The target is the HTH araC/xylS-type domain of the transcriptional activator RhaR from Mannheimia succiniciproducens.

Target sequence: ESLFSALNQSISQEFYLADFCRQHQLAVSSVRRIFKQQTNMTIAQYLQKLRLCRAATLLRNTSESVANIAIRCGYSDSNYFSSVFGKTFSCTPTEYRSR

Starting minibinder sequence: MPTRAERLRRGLEFVRKLRENVEEISHAKFALAIAVVLALGGIDDPEFRELVRKYVADGFTPETKREVLEKLAKVLEKELKKEEEKEQ

Structure prediction before any mutation:
């Protein structure tokens, strides 16, 4: 389900990063530091922003419920999704869809 | 341990492969690939840093991913030329 998908996705990202670092003899901390230096956000923050941008696209291009869109974008709690969406887009998902 | 020039060549080759498959790369893999390439070469380029920050807010569309990868390739080529001149 969506909770298990979010956990598996998180585990895959850490494994993928560690594997890349091992292959290239790099410290994971160095790659994380450079990522933040170059993007001005942590990897976790970047992924959250991408999920919200995907949600915004779904809101405009489909008639799916806000709750279903939240689940598809990896949020297990639609109230939390709406809160974070509001902080990013300065409006609720329902308002964003109407614009 | 590979020389810096060898690491830069490896990074440039990797960027070129990413450009060939830009539409198939997930956002997570794209961000990690960029960070790994920059770490390989020890790259710190202010213009590239500004370009990446500009496109993060919009999510990386294929077009913006191409622009980021094109600039990264140019930065790597410039740094590689400097390293090759040291070896001559």
């Amino acid at each position: 389900e969506s909770l298990f998908s979010a956990l598996n996705q998180s585990i895959s990202q850490e494994f993928y990063l560690a594997d890349f670092c091992r292959q290239h003899q790099l410290a994971v901390s160095s790659v994380r530091r450079i990522f933040k230096q170059q993007t001005n956000m942590t990897i976790a923050q970047y992924l959250q922003k991408l999920r919200l941008c995907r949600a915004a696209t779904l809101l405009r291009n489909t008639s799916e419920s806000v709750a279903n869109i939240a689940i598809r974008c990896g949020y297990s709690d639609s109230n939390y999704f709406s809160s974070v969406f509001g902080k990013t887009f300065s409006c609720t998902p329902t308002e964003y869809r109407s614009r | 341990m590979p020389t810096r020039a060898e690491r830069l060549r490896r990074g440039l080759e990797f960027v070129r492969k990413l450009r060939e498959n830009v539409e198939e790369i997930s956002h997570a893999k794209f961000a990690l690939a960029i960070a790994v390439v920059l770490a390989l070469g020890g790259i710190d380029d202010p213009e590239f840093r500004e370009l990446v920050r500009k496109y993060v807010a919009d999510g990386f569309t294929p077009e913006t991913k191409r622009e980021v990868l094109e600039k990264l390739a140019k930065v790597l080529e410039k740094e590689l030329k400097k390293e090759e001149e040291k070896e001559q």

Every structure and binding outcome here is a prediction from a modeled interface, not a measurement.

The first design makes the swap L40F in the binder's second helix, where Leu40 rests against the target's His24. Predicted affinity falls, so the starting design remains the current lead. The variant has no reliable bound pose, which leaves its contacts unknown, but a rigid aromatic ring may fit beside His24 less easily than leucine does.

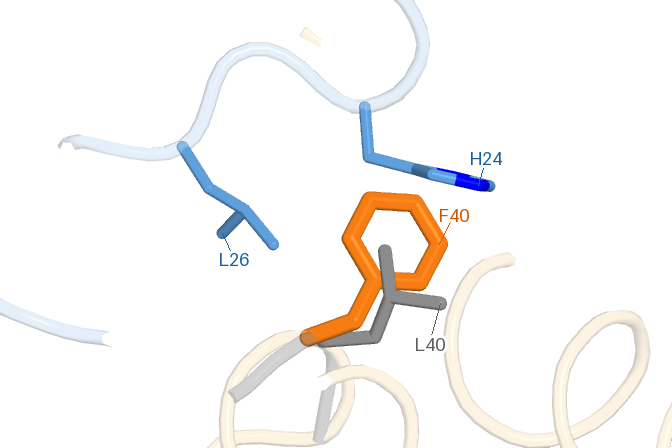
L40F laid onto the earlier pose, with the old side chain in gray, the new one in orange and the target's His24 and Leu26 in blue. Here and below, any dashes link polar atoms that lie close in one sampled model; the text counts only contacts that most of the models share.

The next design pairs V36T with D45Y. Binder Val36, in helix 2, touches the target's Phe20, while Asp45 lies in a binder loop with no steady target contact. Together the swaps are predicted to be harmful, and no dependable complex emerges. Threonine is about the size of valine but would put a hydroxyl against a nonpolar ring, a plausible cost, although the loop swap may contribute.

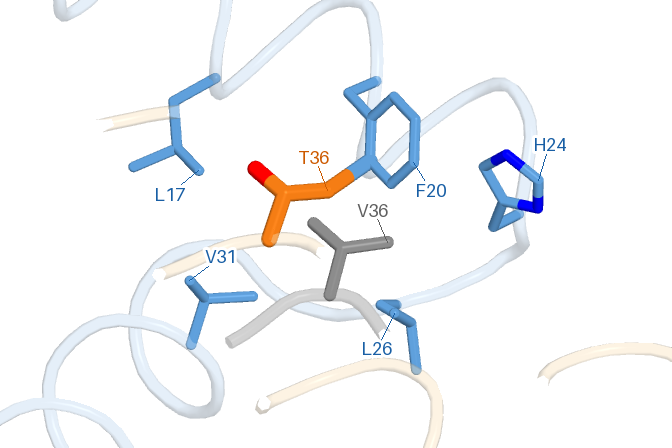
V36T among the target's Leu17, Phe20, His24, Leu26 and Val31.

A35L enlarges binder Ala35, whose methyl group on helix 2 meets the target's Phe35. This swap is predicted to be harmful. The binder's placement becomes uncertain, perhaps because a branched leucine needs more room than the target offers here.

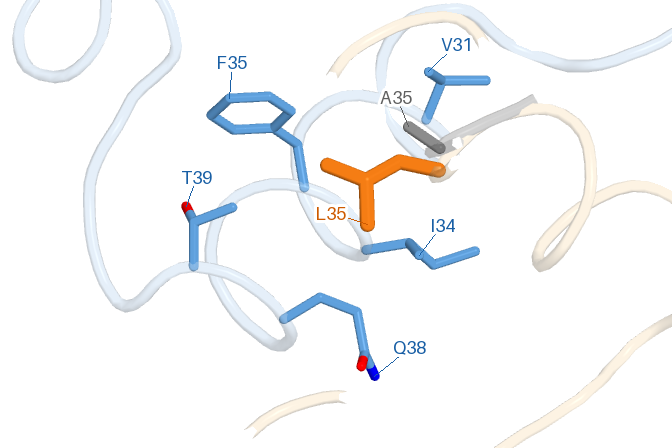
A35L overlaid on the earlier pose, near the target's Val31, Ile34, Phe35, Gln38 and Thr39.

R10H and D45T come together. Arg10, on the binder's first helix, only grazes the target's Gln23 and His24, and binder Asp45 has no lasting partner on the target. Predicted affinity falls. There is no trustworthy new pose, and the sparse original contacts do not explain the loss.

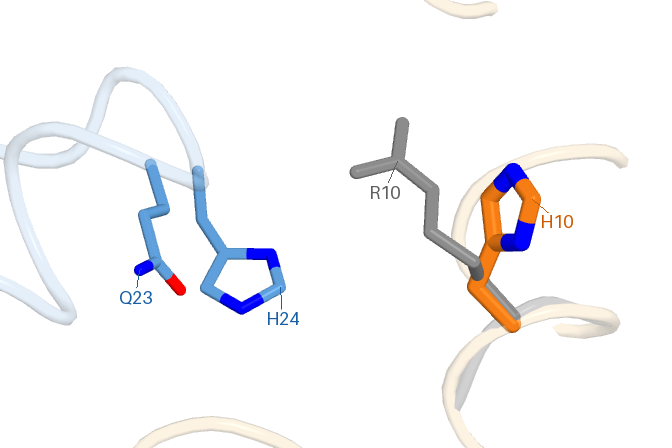
R10H placed on the earlier pose beside the target's Gln23 and His24.

Another design changes two helix 2 alanines, with A35W and A39L. In the current lead they touch the target's Phe35 and Leu26, respectively. The pair is predicted to be harmful and yields no clear docking arrangement. Alanine lets a helix approach a surface closely, so the added bulk at either site could hold it away.

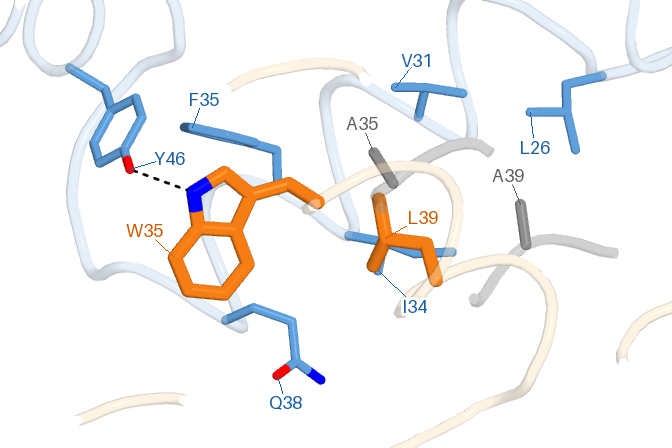
A35W and A39L with the target's Leu26, Val31, Ile34, Phe35, Gln38 and Tyr46.

L40R returns to the binder leucine that lies against the target's His24. The swap is predicted to be harmless, with no clear gain, so the current lead keeps Leu40. Arg40 still leans on His24 and also forms a hydrogen bond with it. Its flexible chain may adapt where phenylalanine's ring cannot, while the new bond may only repay the cost of taking polar groups out of water.

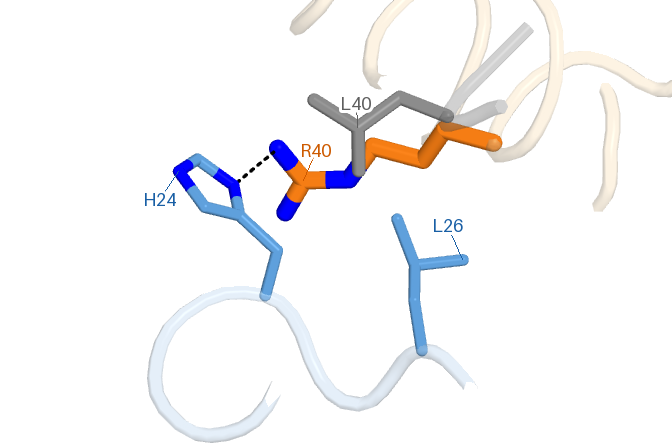
L40R next to the target's His24 and Leu26.

L38N and F48A alter neighboring binder helices. Leu38, on helix 2, sits against the target's Ile34 and Gln38, and Phe48, on helix 3, brushes the same glutamine. Predicted affinity falls, and the bound position is unresolved. Both swaps remove nonpolar surface, which could weaken the interface or the packing of the binder itself.

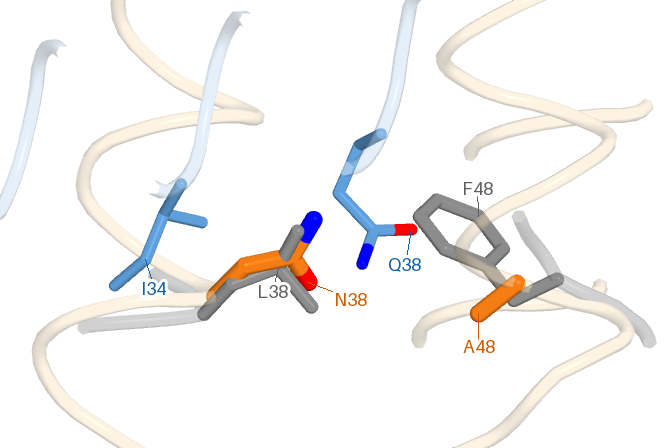
L38N and F48A superimposed on the earlier pose, with the target's Ile34 and Gln38.

A35N with L40S puts polar side chains where the binder's Ala35 meets target Phe35 and its Leu40 meets target His24. The combination is predicted to be harmful. Without a credible pose the reason is a guess: asparagine may lack hydrogen-bond partners beside Phe35, and serine may be too short to cover His24.

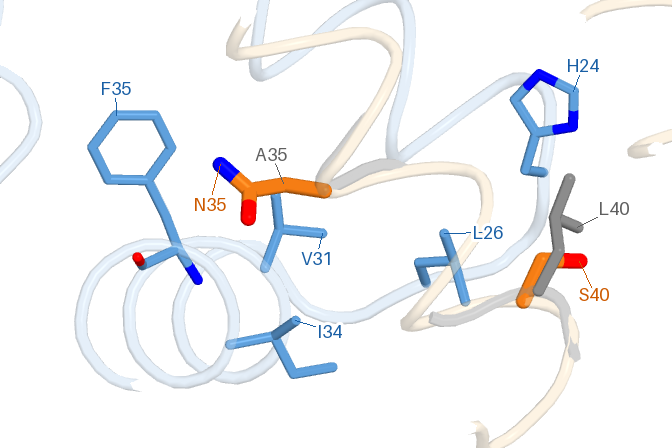
A35N and L40S on the earlier pose, amid the target's His24, Leu26, Val31, Ile34 and Phe35.

The following design carries A28S and L38I, both in helix 2. Binder Ala28 lightly touches the target's Leu47, while Leu38 contacts the target's Ile34 and Gln38. Predicted affinity falls, and no well-defined complex forms. Isoleucine branches closer to the backbone than leucine and may fit differently, but its effect cannot be separated from that of the serine hydroxyl.

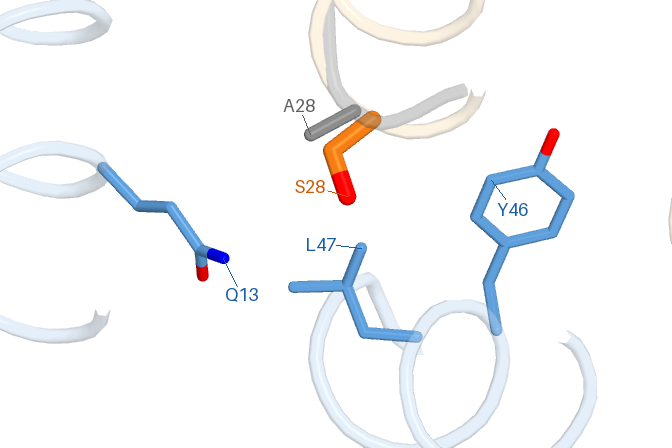
A28S laid onto the earlier pose, with the target's Gln13, Tyr46 and Leu47.

A28M and R49L change that same alanine near target Leu47 and the binder's Arg49, which lies along the target's Gln37 and Gln38 from helix 3. These swaps are predicted to be harmful, leaving the starting design as the current lead. The variant cannot be placed reliably. Methionine might crowd its site, or leucine might suit the polar glutamines less well than arginine.

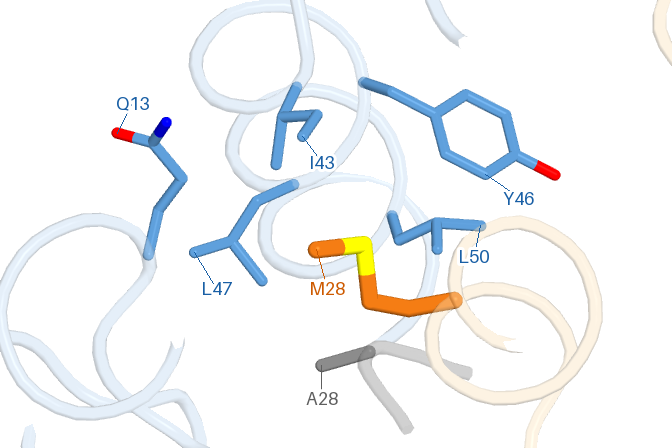
A28M near the target's Gln13, Ile43, Tyr46, Leu47 and Leu50.

A35M and V52F enlarge binder Ala35, which faces target Phe35, and binder Val52 in helix 3, which touches target Gln38. Predicted affinity rises, and this design becomes the current lead. Met35 reaches the target's Ile34, Phe35 and Gln38, while Phe52 settles against the target's Thr39. Binder Val36 picks up target Leu26, and binder Arg53 gains a hydrogen bond to the backbone of target Gln38. Meanwhile, the binder's Ala31 and Arg49 lose contact with the target's Phe35 and Gln37, respectively. Unbranched methionine may bend into a space that leucine cannot use, and phenylalanine may fill a gap beside helix 3, but this design alone cannot assign the credit.

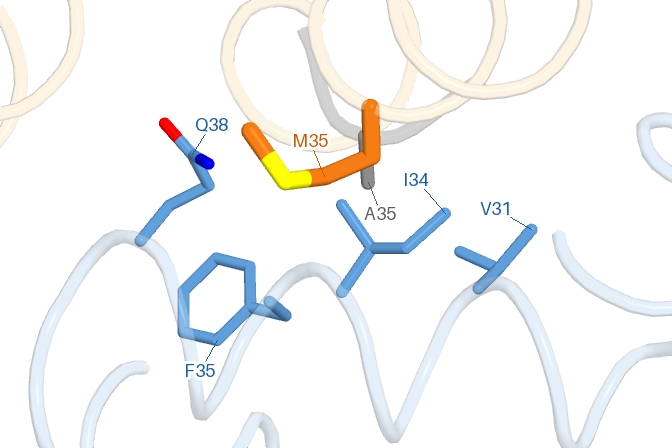
A35M with the target's Val31, Ile34, Phe35 and Gln38.

H27D places an acid in helix 2, where binder His27 touches the target's Leu50. Predicted affinity holds roughly steady, and the swap is not carried forward. Asp27 keeps the Leu50 contact, while the binder's Ala31 and Leu40 add contacts with the target's Tyr46 and Leu26, respectively. This position seems not to depend on the histidine ring.

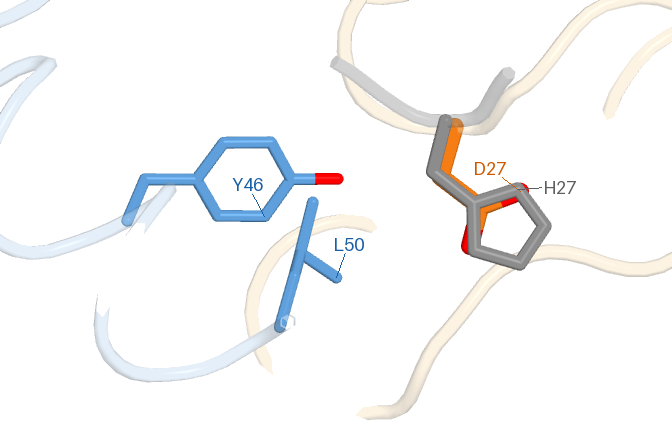
H27D beside the target's Tyr46 and Leu50.

F14I and L32I introduce two isoleucines. In the current lead, Phe14 on helix 1 meets target Phe20, and Leu32 on helix 2 meets target Leu17. The pair is predicted to be helpful, and both swaps join the current lead. Ile14 contacts the target's Phe20 and His24, and Ile32 spans the target's Tyr16 and Leu17. Binder Val36 gains target Val31 and binder Leu40 gains target His24 and Leu26, although binder Arg53 slips off target Thr39. The reshaped nonpolar surface probably nests more closely against this patch, with either swap or both responsible.

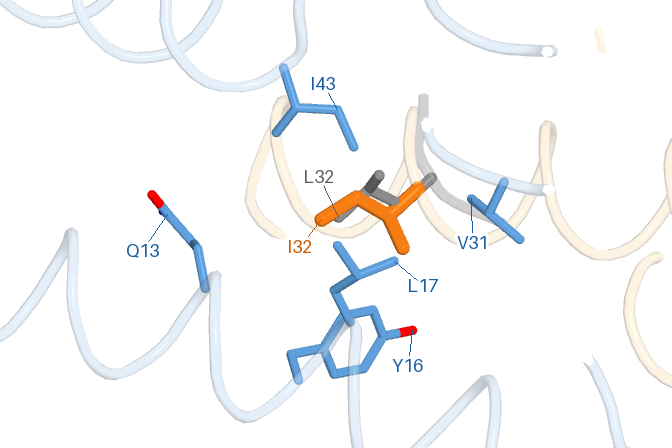
L32I among the target's Gln13, Tyr16, Leu17, Val31 and Ile43.

L38R brings a positive charge to the spot where binder Leu38 lies against the target's Ile34 and Gln38. Predicted affinity falls sharply. The binder shifts, with Arg38 now hydrogen-bonding to target Tyr46 and binder Arg10 to the backbone of target His24. Binder His27 loses target Leu50, and binder Met35 loses target Ile34 and Gln38. A long, charged side chain probably cannot take leucine's place against Ile34, and the new hydrogen bonds apparently do not make up for the lost packing.

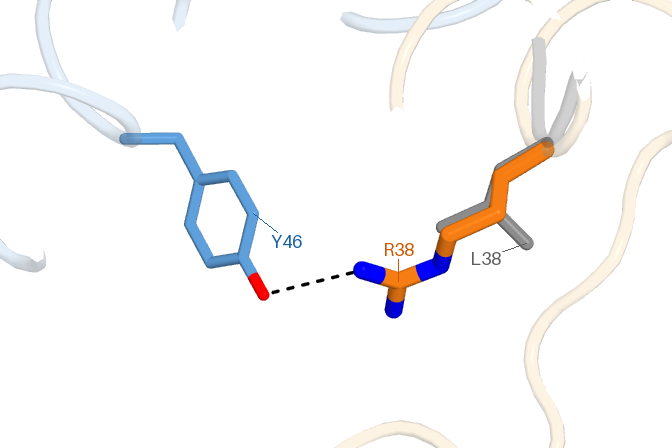
L38R and the target's Tyr46, with the old binder laid onto the new pose.

A31G is then combined with L38R. In the current lead, Ala31 on helix 2 touches target Tyr46, and Leu38 covers target Ile34 and Gln38. The design is predicted to be very harmful and has no convincing bound pose. Glycine removes a methyl contact and tends to loosen helices, but L38R causes a large loss by itself, so glycine's share is unknown.

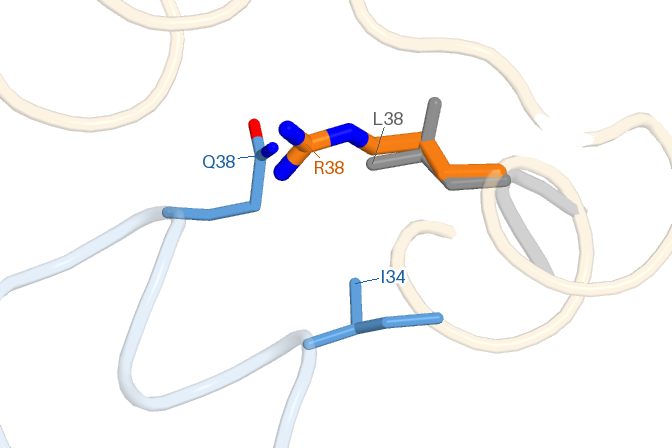
L38R overlaid on the earlier pose, next to the target's Ile34 and Gln38.

A28G and R53Y change binder Ala28, which now rests on target Gln13, and binder Arg53 in helix 3, which hydrogen-bonds to the backbone of the target's Gln37 and Gln38. Predicted affinity falls steeply. The pose moves, and neither new residue keeps a steady hold on the target. Binder Met35 trades the target's Ile34 and Gln38 for Tyr46, and binder His27 leaves target Leu50. Tyrosine cannot reproduce arginine's array of hydrogen-bond donors, which is a likely cost, though glycine may also unsettle helix 2.

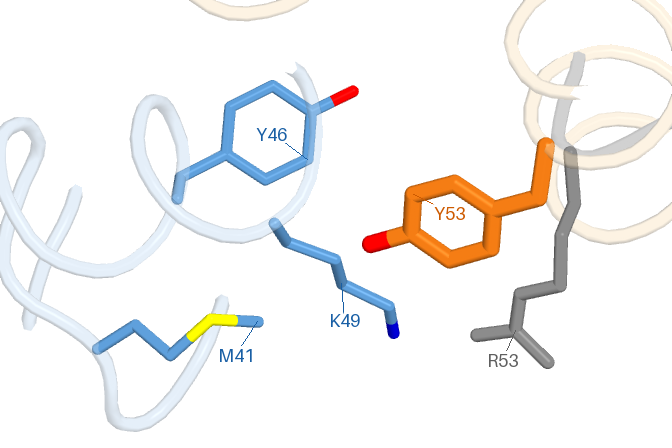
R53Y near the target's Met41, Tyr46 and Lys49, with the old binder superimposed on the new pose.

M35A shortens binder Met35, which contacts the target's Ile34, Phe35 and Gln38, back to alanine. The swap is predicted to be helpful and enters the current lead. Ala35 touches only Phe35, but binder Ala31 regains that same ring, and target Gln38 gains a hydrogen bond from binder Asp44 and a contact with binder Phe52. Binder Val36 loses the target's His24 and Leu26. Methionine seems to have been tolerated while keeping its neighbors from the target, which suggests that V52F drove their earlier joint gain.

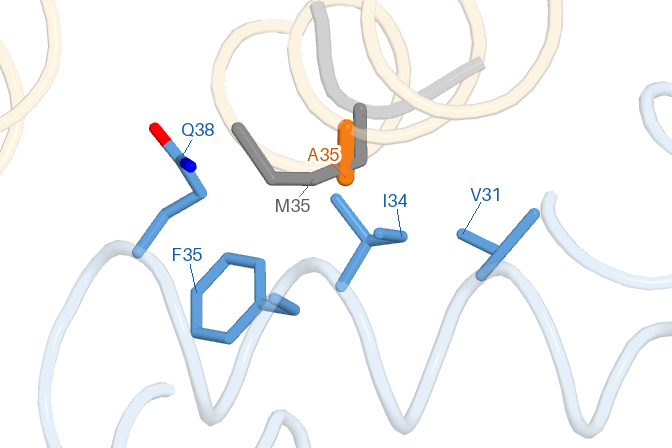
M35A with the target's Val31, Ile34, Phe35 and Gln38.

This design is the best of the series. It differs from the start by F14I, L32I and V52F, its predicted affinity is far higher, and its interface is modeled with confidence.

Final sequence: MPTRAERLRRGLEIVRKLRENVEEISHAKFAIAIAVVLALGGIDDPEFRELFRKYVADGFTPETKREVLEKLAKVLEKELKKEEEKEQ

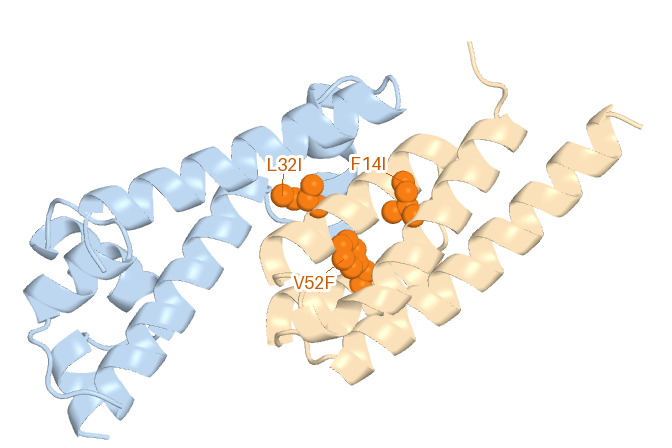
The whole final complex, with the target in pale blue, the binder in pale orange and the side chains that differ from the start as orange spheres.

Against this target, the predictions favor a closely fitted, largely nonpolar face on binder helix 2, supported by the helices on either side. Isoleucines at binder positions 14 and 32, favored as a pair, join Val36 and Leu40 in covering the target's Tyr16, Leu17, Phe20, His24, Leu26 and Val31. Binder position 35 does best with alanine against target Phe35, and position 38 with leucine against target Ile34 and Gln38. Alanine also remains at binder positions 28, 31 and 39, although these were changed only alongside other swaps. On helix 3, the favored design sets an aromatic Phe52 against the target's Gln38 and Thr39, and keeps Arg53 to donate hydrogen bonds to the nearby target backbone.

Aspartate at binder position 27 and arginine at 40 are predicted to be harmless. The predictions argue against arginine at 38, phenylalanine at 40 and extra bulk at 35, and more tentatively against replacing Arg53 or putting glycines or small polar groups in the middle of the helix 2 face.